# Mutating a helical minibinder against an archease domain-containing protein

The binder covered a surface made of a helix, neighbouring strands and connecting loops, where acidic side chains lay among basic and nonpolar ones. This surface belonged to the target, an archease domain-containing protein from the unclassified Parcubacteria group.

Target sequence: MKQFELLPHTADIRLKVYGRDLKELFINAVKALAFLLKEEVDQKKTRAAQQTVSATSNDIPNLLVDFLSEILTRSEIHNIVYPEVEDMSIQPLRTTHSAEAILIGYPVEKFDRDVKAVTYHEVDIERNDEGMLETLLVFDI

Starting binder, 63 residues: MTEEEKEELARRLLEAYRARGRLRRALRERGGSPELAEAMRALRRAMAILQSLARANGVEVPR

Folding the sequences together gives this model.
């Protein structure tokens, strides 16, 4: 099943991300961010690192952006890409939503791309005709 | 958004990119710290908001 796909663009990177439910959508968004930062990780010379990441926000689309932004910040500070989710929870409440995950990361010497930000632009989580949740993600590079 | 507002948005976004460059140099020089992480988080949030507005209003930011 398709987890994400790169869309045509001129000035930034646009991805569409899918999931059967919200948890899977968030996991696939984490994988998409990792892919943008480092398409291939040399696992023969790297060791896994664990990182707990959490975010809260006033709605689910913003929560996704804020969650990915926390991961991106940690990736840039530590020079680690986090392509794997070991555990994930999302609590969609009436006024405040939270996400928390344990990520597995791999140190890198440099990233493939300088991802400057995850934007709120066009993030809109909807169920498509195939019953999958989907959204666009727009990255400032 | 007026043309004046679009120009101000572009200037602010460019300033944010320059500030990011300074923070990244500090990261290389000092390594990570709670203070540097918070500064990076705050700047990233500002860039996310500014870029969202730029895209919504057709503003392109030169670099």
């Amino acid at each position: 099943m398709k987890q994400f796909e790169l869309l045509p663009h001129t000035a930034d990177i646009r991805l569409k991300v899918y999931g059967r439910d919200l948890k899977e959508l968030f996991i696939n968004a984490v994988k998409a961010l990792a892919f943008l930062l480092k398409e291939e990780v040399d696992q023969k010379k790297t060791r896994a690192a664990q990182q707990t990441v959490s975010a809260t926000s006033n709605d689910i689309p913003n929560l996704l952006v804020d969650f990915l932004s926390e991961i991106l910040t940690r990736s840039e500070i530590h020079n680690i890409v986090y392509p794997e989710v070991e555990d994930m929870s999302i609590q969609p409440l009436r006024t405040t939503h939270s996400a928390e995950a344990i990520l597995i990361g791999y140190p890198v010497e440099k990233f493939d791309r300088d991802v400057k930000a995850v934007t709120y632009h066009e993030v809109d989580i909807e169920r498509n005709d195939e019953g999958m949740l989907e959204t666009l993600l727009v990255f400032d590079i | 958004m007026t043309e004046e507002e679009k120009e101000e948005l572009a200037r602010r976004l460019l300033e944010a990119y320059r500030a990011r460059g300074r923070l990244r140099r500090a990261l290389r020089e000092r390594g990570g710290s709670p203070e540097l992480a918070e500064a990076m988080r705050a700047l990233r949030r500002a860039m996310a908001i500014l870029q969202s507005l730029a895209r919504a209003n057709g503003v392109e930011v030169p670099r």

All structures and binding effects described here were predicted by computation, and none was measured. Each candidate carried mutations in the binder and was compared with the running best, initially the starting design.

## Asparagine in place of Arg24, glutamine in place of Ala48

This candidate was predicted to bind the target far worse. On the binder's first helix, Arg24 had formed salt bridges with target Glu76 and Asp114; on its second, Ala48 had rested against target Tyr120. No reliable complex emerged, and either lost charge or added bulk could have been responsible.

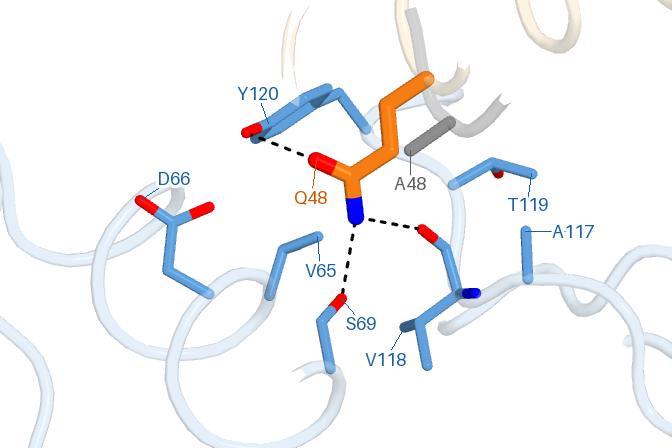
Glutamine (orange, new) in place of Ala48 (gray, old), near target Ser69 and Tyr120 (blue). Dashes in these pictures mark polar contacts in a single prediction; the description keeps to bonds found in a majority of the models.

## Tyrosine in place of Arg24, asparagine in place of Arg41

With these mutations, binding was expected to fall far below the running best. Binder Arg41, on the second helix, had paired with target Glu70, so each helix lost a charge that complemented the acidic surface. The binder could not be placed with confidence.

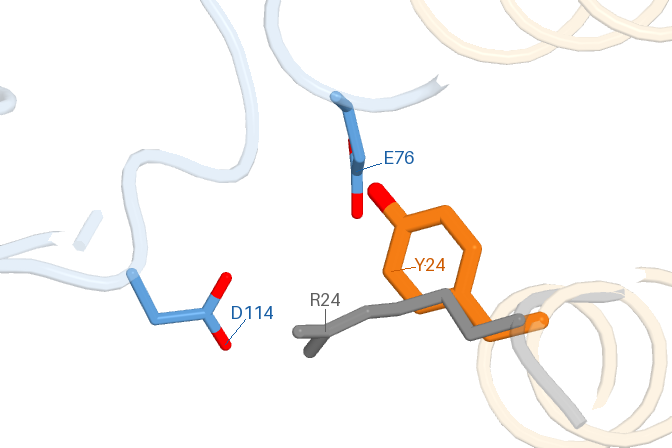
Tyrosine in place of Arg24, overlaid on the earlier pose beside target Glu76 and Asp114.

## Lysine in place of Tyr17, histidine in place of Arg41

Predicted affinity went down sharply. Tyr17, on the binder's first helix, had lain against target Lys116 and hydrogen-bonded to Asp140. The new pose was uncertain, but lysine may have repelled Lys116, and mostly neutral histidine would pair poorly with target Glu70.

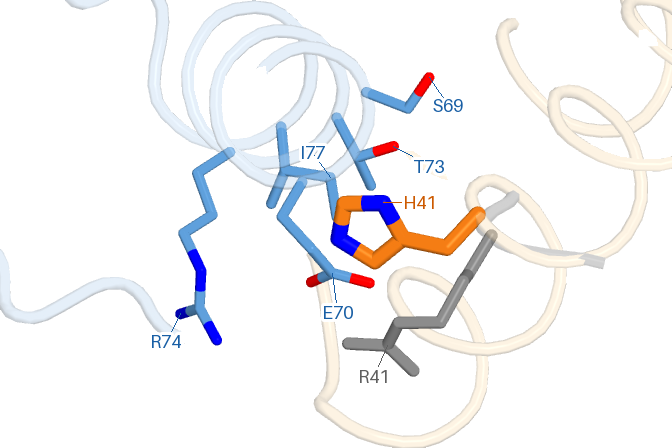
Histidine in place of Arg41, overlaid on the earlier pose near target Glu70, Thr73 and Arg74.

## Histidine in place of Arg20, tyrosine in place of Ser52

The result was much weaker predicted binding. The binder's first-helix Arg20 had bridged target Glu76 and Asp114, while its second-helix Ser52 had hydrogen-bonded to the backbone of target Tyr120. Without a dependable pose, charge loss and crowding remained possible explanations.

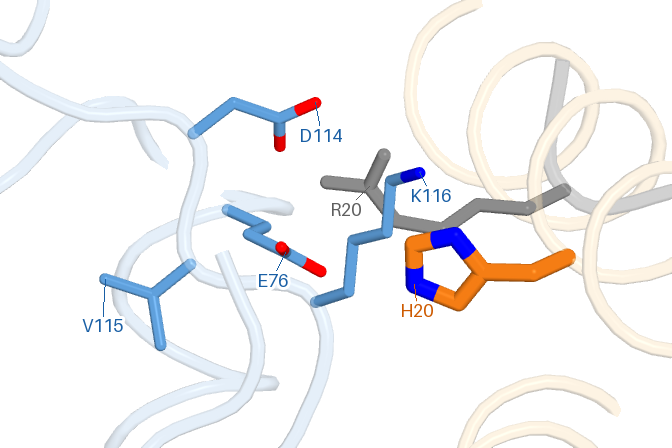
Histidine in place of Arg20, near target Glu76, Asp114 and Lys116.

## Tyrosine in place of Arg24, valine in place of Leu43

Relative to the running best, binding was expected to decrease greatly. The binder again lost the charge of Arg24 and found no convincing pose. Its Leu43 had made no consistent target contact, although β-branched valine might have destabilised the second helix.

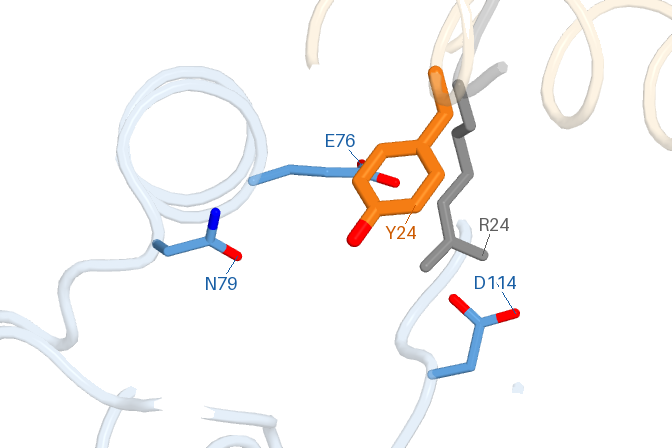
Tyrosine in place of Arg24, superimposed on the earlier pose near target Glu76, Asn79 and Asp114.

## Alanine in place of Gly32, glutamine in place of Ser52

Computed affinity went down. Gly32, in a binder loop, had only grazed target Ile77. Alanine may have restricted that loop, or glutamine may have been too long to reproduce serine's bond to the target backbone; the modelled complex was too uncertain to tell.

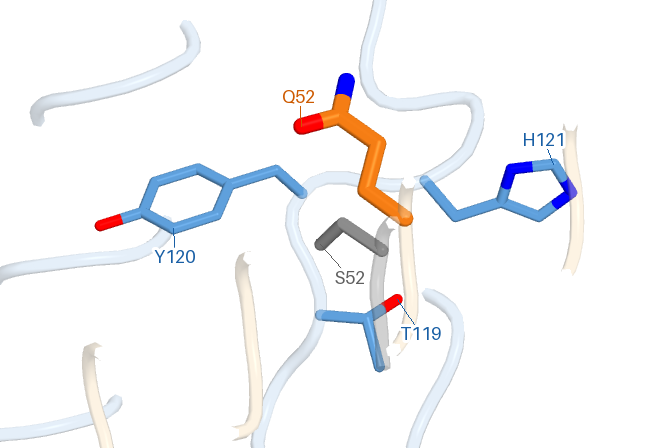
Glutamine in place of Ser52, near target Thr119, Tyr120 and His121.

## Tyrosine in place of Arg24, threonine in place of Arg44

This pair was predicted to bind far worse. From the binder's second helix, Arg44 had formed a salt bridge with target Glu76 and hydrogen bonds to Thr73 and the Lys116 backbone. No trustworthy pose resulted, and short, neutral threonine seemed unlikely to span those partners.

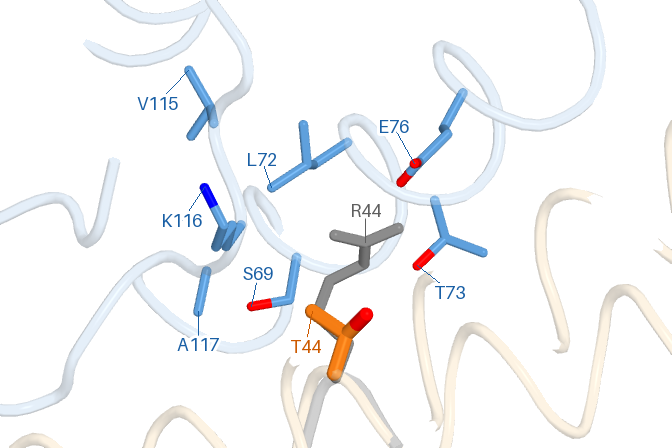
Threonine in place of Arg44, overlaid on the earlier pose near target Thr73, Glu76 and Lys116.

## Serine in place of Arg44, tyrosine in place of Arg55

Once both mutations were made, expected binding dropped steeply. Binder Arg55, further along the second helix, had paired with target Asp12 and leaned on His121 and Val138. Removing two arginines plausibly weakened attraction to the target, though the new contacts were unresolved.

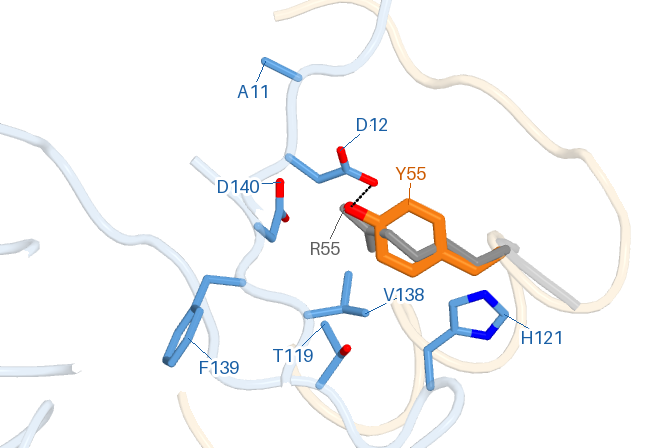
Tyrosine in place of Arg55, near target Asp12, His121 and Val138.

## Tyrosine in place of Arg41, glutamine in place of Arg55

Predicted affinity declined. Neither neutral replacement could retain the arginines' salt bridges to target Glu70 and Asp12, and no well-defined pose emerged. The starting design remained the running best.

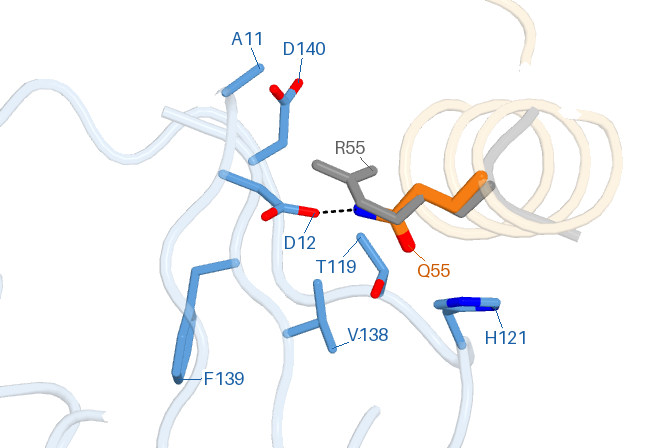
Glutamine in place of Arg55, near target Asp12, His121 and Val138.

## Lysine in place of Arg45, methionine in place of Arg55

This candidate was predicted to bind far better and became the running best. On the binder's second helix, Arg45 had lacked a stable partner, whereas Lys45 formed a salt bridge with target Asp66 and a hydrogen bond to Tyr120. Binder Met55 gave up the salt bridge to target Asp12 but still packed against Asp12, His121 and Val138, adding Thr119. Binder Met40 also gained contact with target Ile77. A flexible nonpolar chain may have suited the patch around Val138, but neither mutation was tested alone.

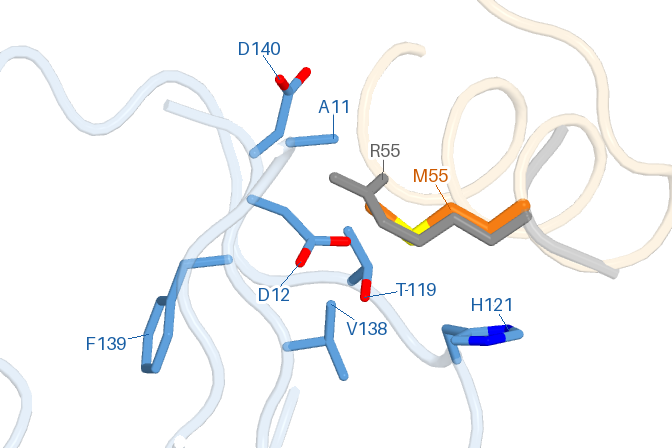
Methionine in place of Arg55, near target Asp12, Thr119, His121 and Val138.

## Histidine in place of Gln51, glycine in place of Ser52

Binding was expected to decrease greatly from the new running best. Gln51, on the binder's second helix, had hydrogen-bonded to target Asp140; histidine bonded to Asp12 instead. Glycine lost serine's hold on target Tyr120 and may have loosened the helix. The bridge from binder Lys45 to target Asp66 also disappeared.

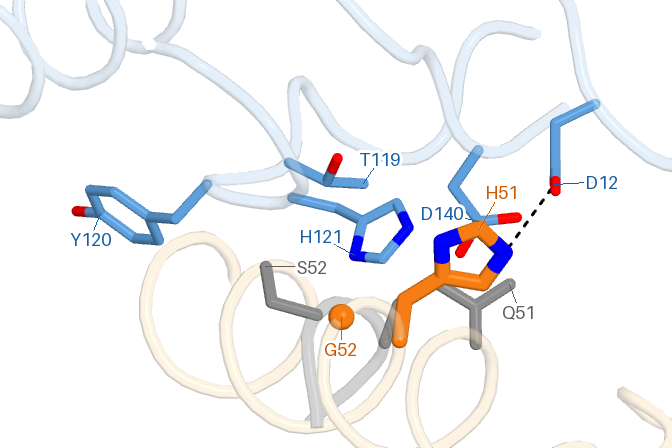
Histidine in place of Gln51 and glycine in place of Ser52, near target Asp12, Tyr120 and Asp140.

## Valine in place of Leu27, asparagine in place of Ser52

Modelled affinity fell sharply. Valine, on the binder's first helix, preserved leucine's contact with target Ile77. Asparagine exchanged the bond to the target's Tyr120 backbone for bonds to His121, while binder Met55 lost target Thr119. The new hydrogen bonds may have come at the cost of a well-seated helix.

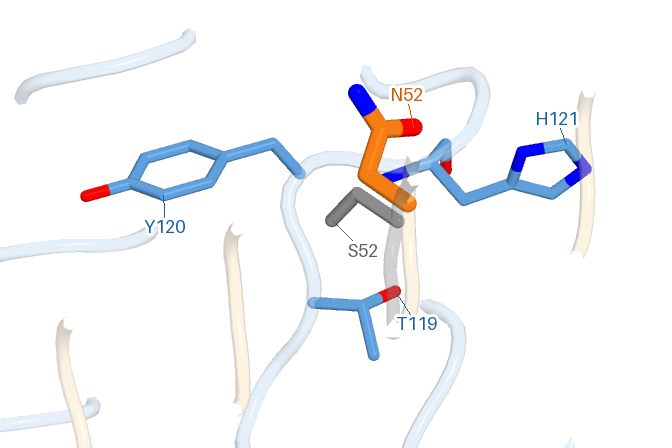
Asparagine in place of Ser52, near target Thr119, Tyr120 and His121.

## Aspartate in place of Lys45, glutamine in place of Ala48

Here the prediction was far weaker binding. Aspartate reversed the charge that had paired with target Asp66, and glutamine again added bulk beside target Tyr120. Repulsion and crowding were both plausible, but no reliable pose confirmed either.

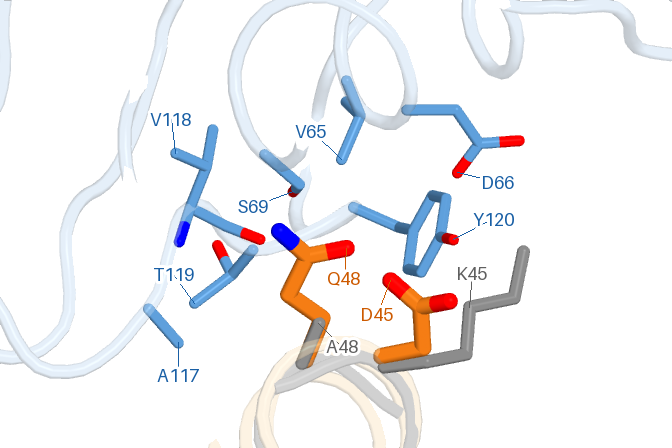
Aspartate in place of Lys45 and glutamine in place of Ala48, overlaid on the earlier pose near target Asp66 and Tyr120.

## Lysine in place of Arg41, tyrosine in place of Ser52

Expected binding lay far below that of the running best. Binder Arg41 had by now only brushed target Glu70 and Thr73, and lysine conserved its charge. Replacing small Ser52 with a ring beside target Tyr120 was therefore the likelier cause, although the binder's placement was uncertain.

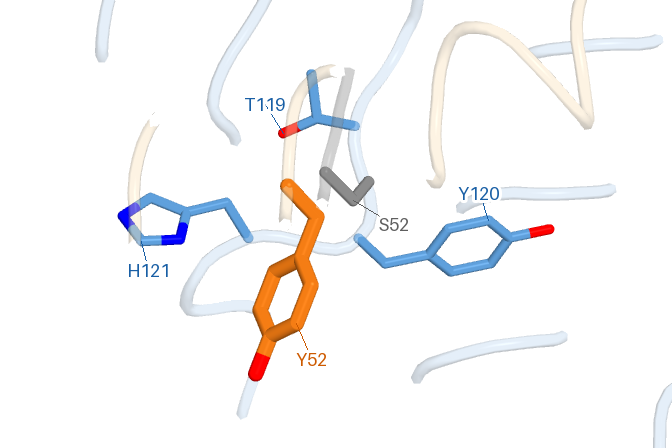
Tyrosine in place of Ser52, near target Thr119, Tyr120 and His121.

## Aspartate in place of Tyr17, glutamate in place of Arg63

Predicted affinity went down. Binder Asp17 gained a salt bridge with target Lys116 but lost tyrosine's hydrogen bond to Asp140. The binder's terminal Arg63 had also paired with Asp140, whereas glutamate merely skimmed target Pro8. The new charge pair apparently did not repay these losses.

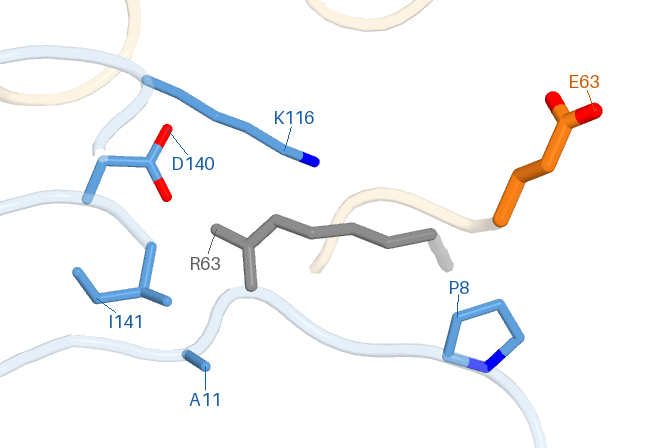
Glutamate in place of Arg63, with target Pro8, Lys116 and Asp140.

## Lysine in place of Arg44, isoleucine in place of Gln51

This candidate was predicted to bind better, and both mutations were carried forward. Unlike threonine or serine, binder Lys44 stayed long and positive, retaining the bonds to target Glu76 and the Lys116 backbone. Binder Ile51 rested on target Asp140 without glutamine's hydrogen bond. Binder Ala37 and Arg41 gained packing against the target helix, but Lys45 lost its bonds to target Asp66 and Tyr120, so the contacts did not clearly explain the gain.

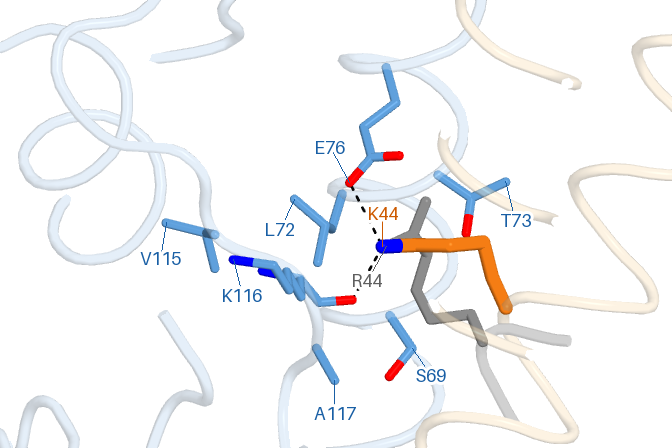
Lysine in place of Arg44, near target Thr73, Glu76 and Lys116.

## Lysine in place of Arg20, serine in place of Ala48

With this pair, binding was expected to decrease greatly. Binder Lys20 kept the bridges to target Glu76 and Asp114 but lost arginine's packing against Lys116, and binder Arg24 lost its bridge to Asp114. Binder Ser48 bonded to the target's Val118 backbone, which alanine had only lightly touched. Conserving charge was apparently insufficient, though serine may also have contributed.

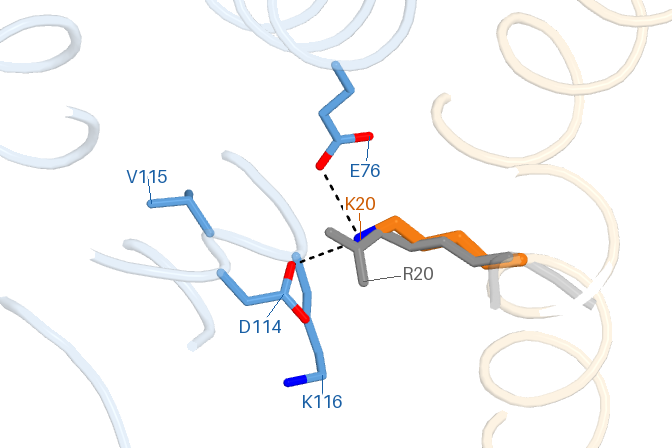
Lysine in place of Arg20, near target Glu76, Asp114 and Lys116.

## Isoleucine in place of Leu27, tyrosine in place of Met40

Predicted affinity went up, making this the running best. On the binder's second helix, Met40 had packed against target Ile77; tyrosine covered Thr73, Glu76 and Ile77 and hydrogen-bonded to Glu76. Binder Ile27 touched Ile77 more lightly than leucine had, and binder Ala37 and Lys44 lost some packing. The broad ring and its hydroxyl plausibly outweighed these losses, although the mutations were not separated.

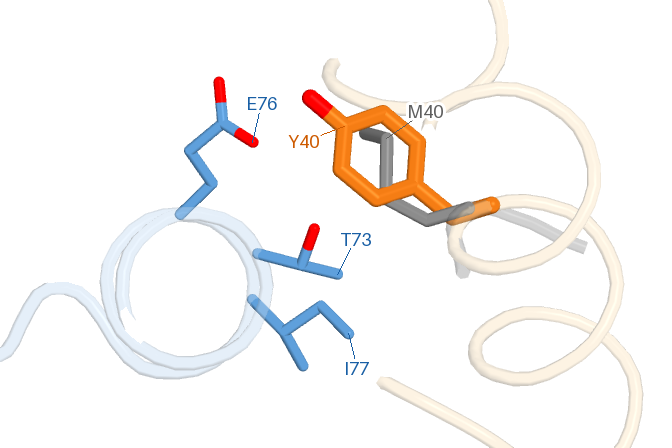
Tyrosine in place of Met40, near target Thr73, Glu76 and Ile77.

## The final design and the target's preferences

That last candidate was the best overall, with far stronger predicted binding than the start. It carried Ile27, Tyr40, Lys44, Lys45, Ile51 and Met55.

Final sequence: MTEEEKEELARRLLEAYRARGRLRRAIRERGGSPELAEAYRALKKAMAILISLAMANGVEVPR

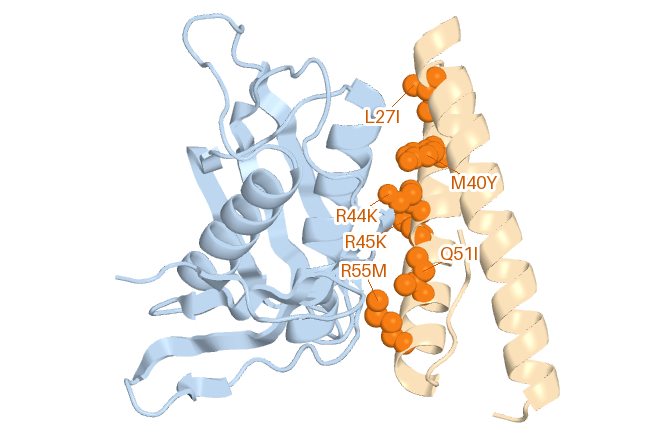
The final complex, with the target pale blue, the binder pale orange and the mutated side chains as orange spheres.

The predictions favoured long, positive binder side chains facing target Glu76 and Asp114: arginines at positions 20 and 24, and lysine at 44. Binder Arg41 paired with target Glu70, while binder Tyr17 and Arg63 held target Asp140. Around these polar anchors, the favoured binder packed tyrosine at 40 against the target helix, isoleucine at 51 against Asp140, and methionine at 55 against the Val138 patch. Beside target Tyr120, it kept small residues: alanine at 48 and a backbone-bonding serine at 52.

Because mutations came in pairs, individual preferences remained inferences. Within that limit, the predictions argued against neutralising binder positions 20, 24 or 44, enlarging Ala48, replacing Ser52, or introducing acidic side chains at 17, 45 or 63.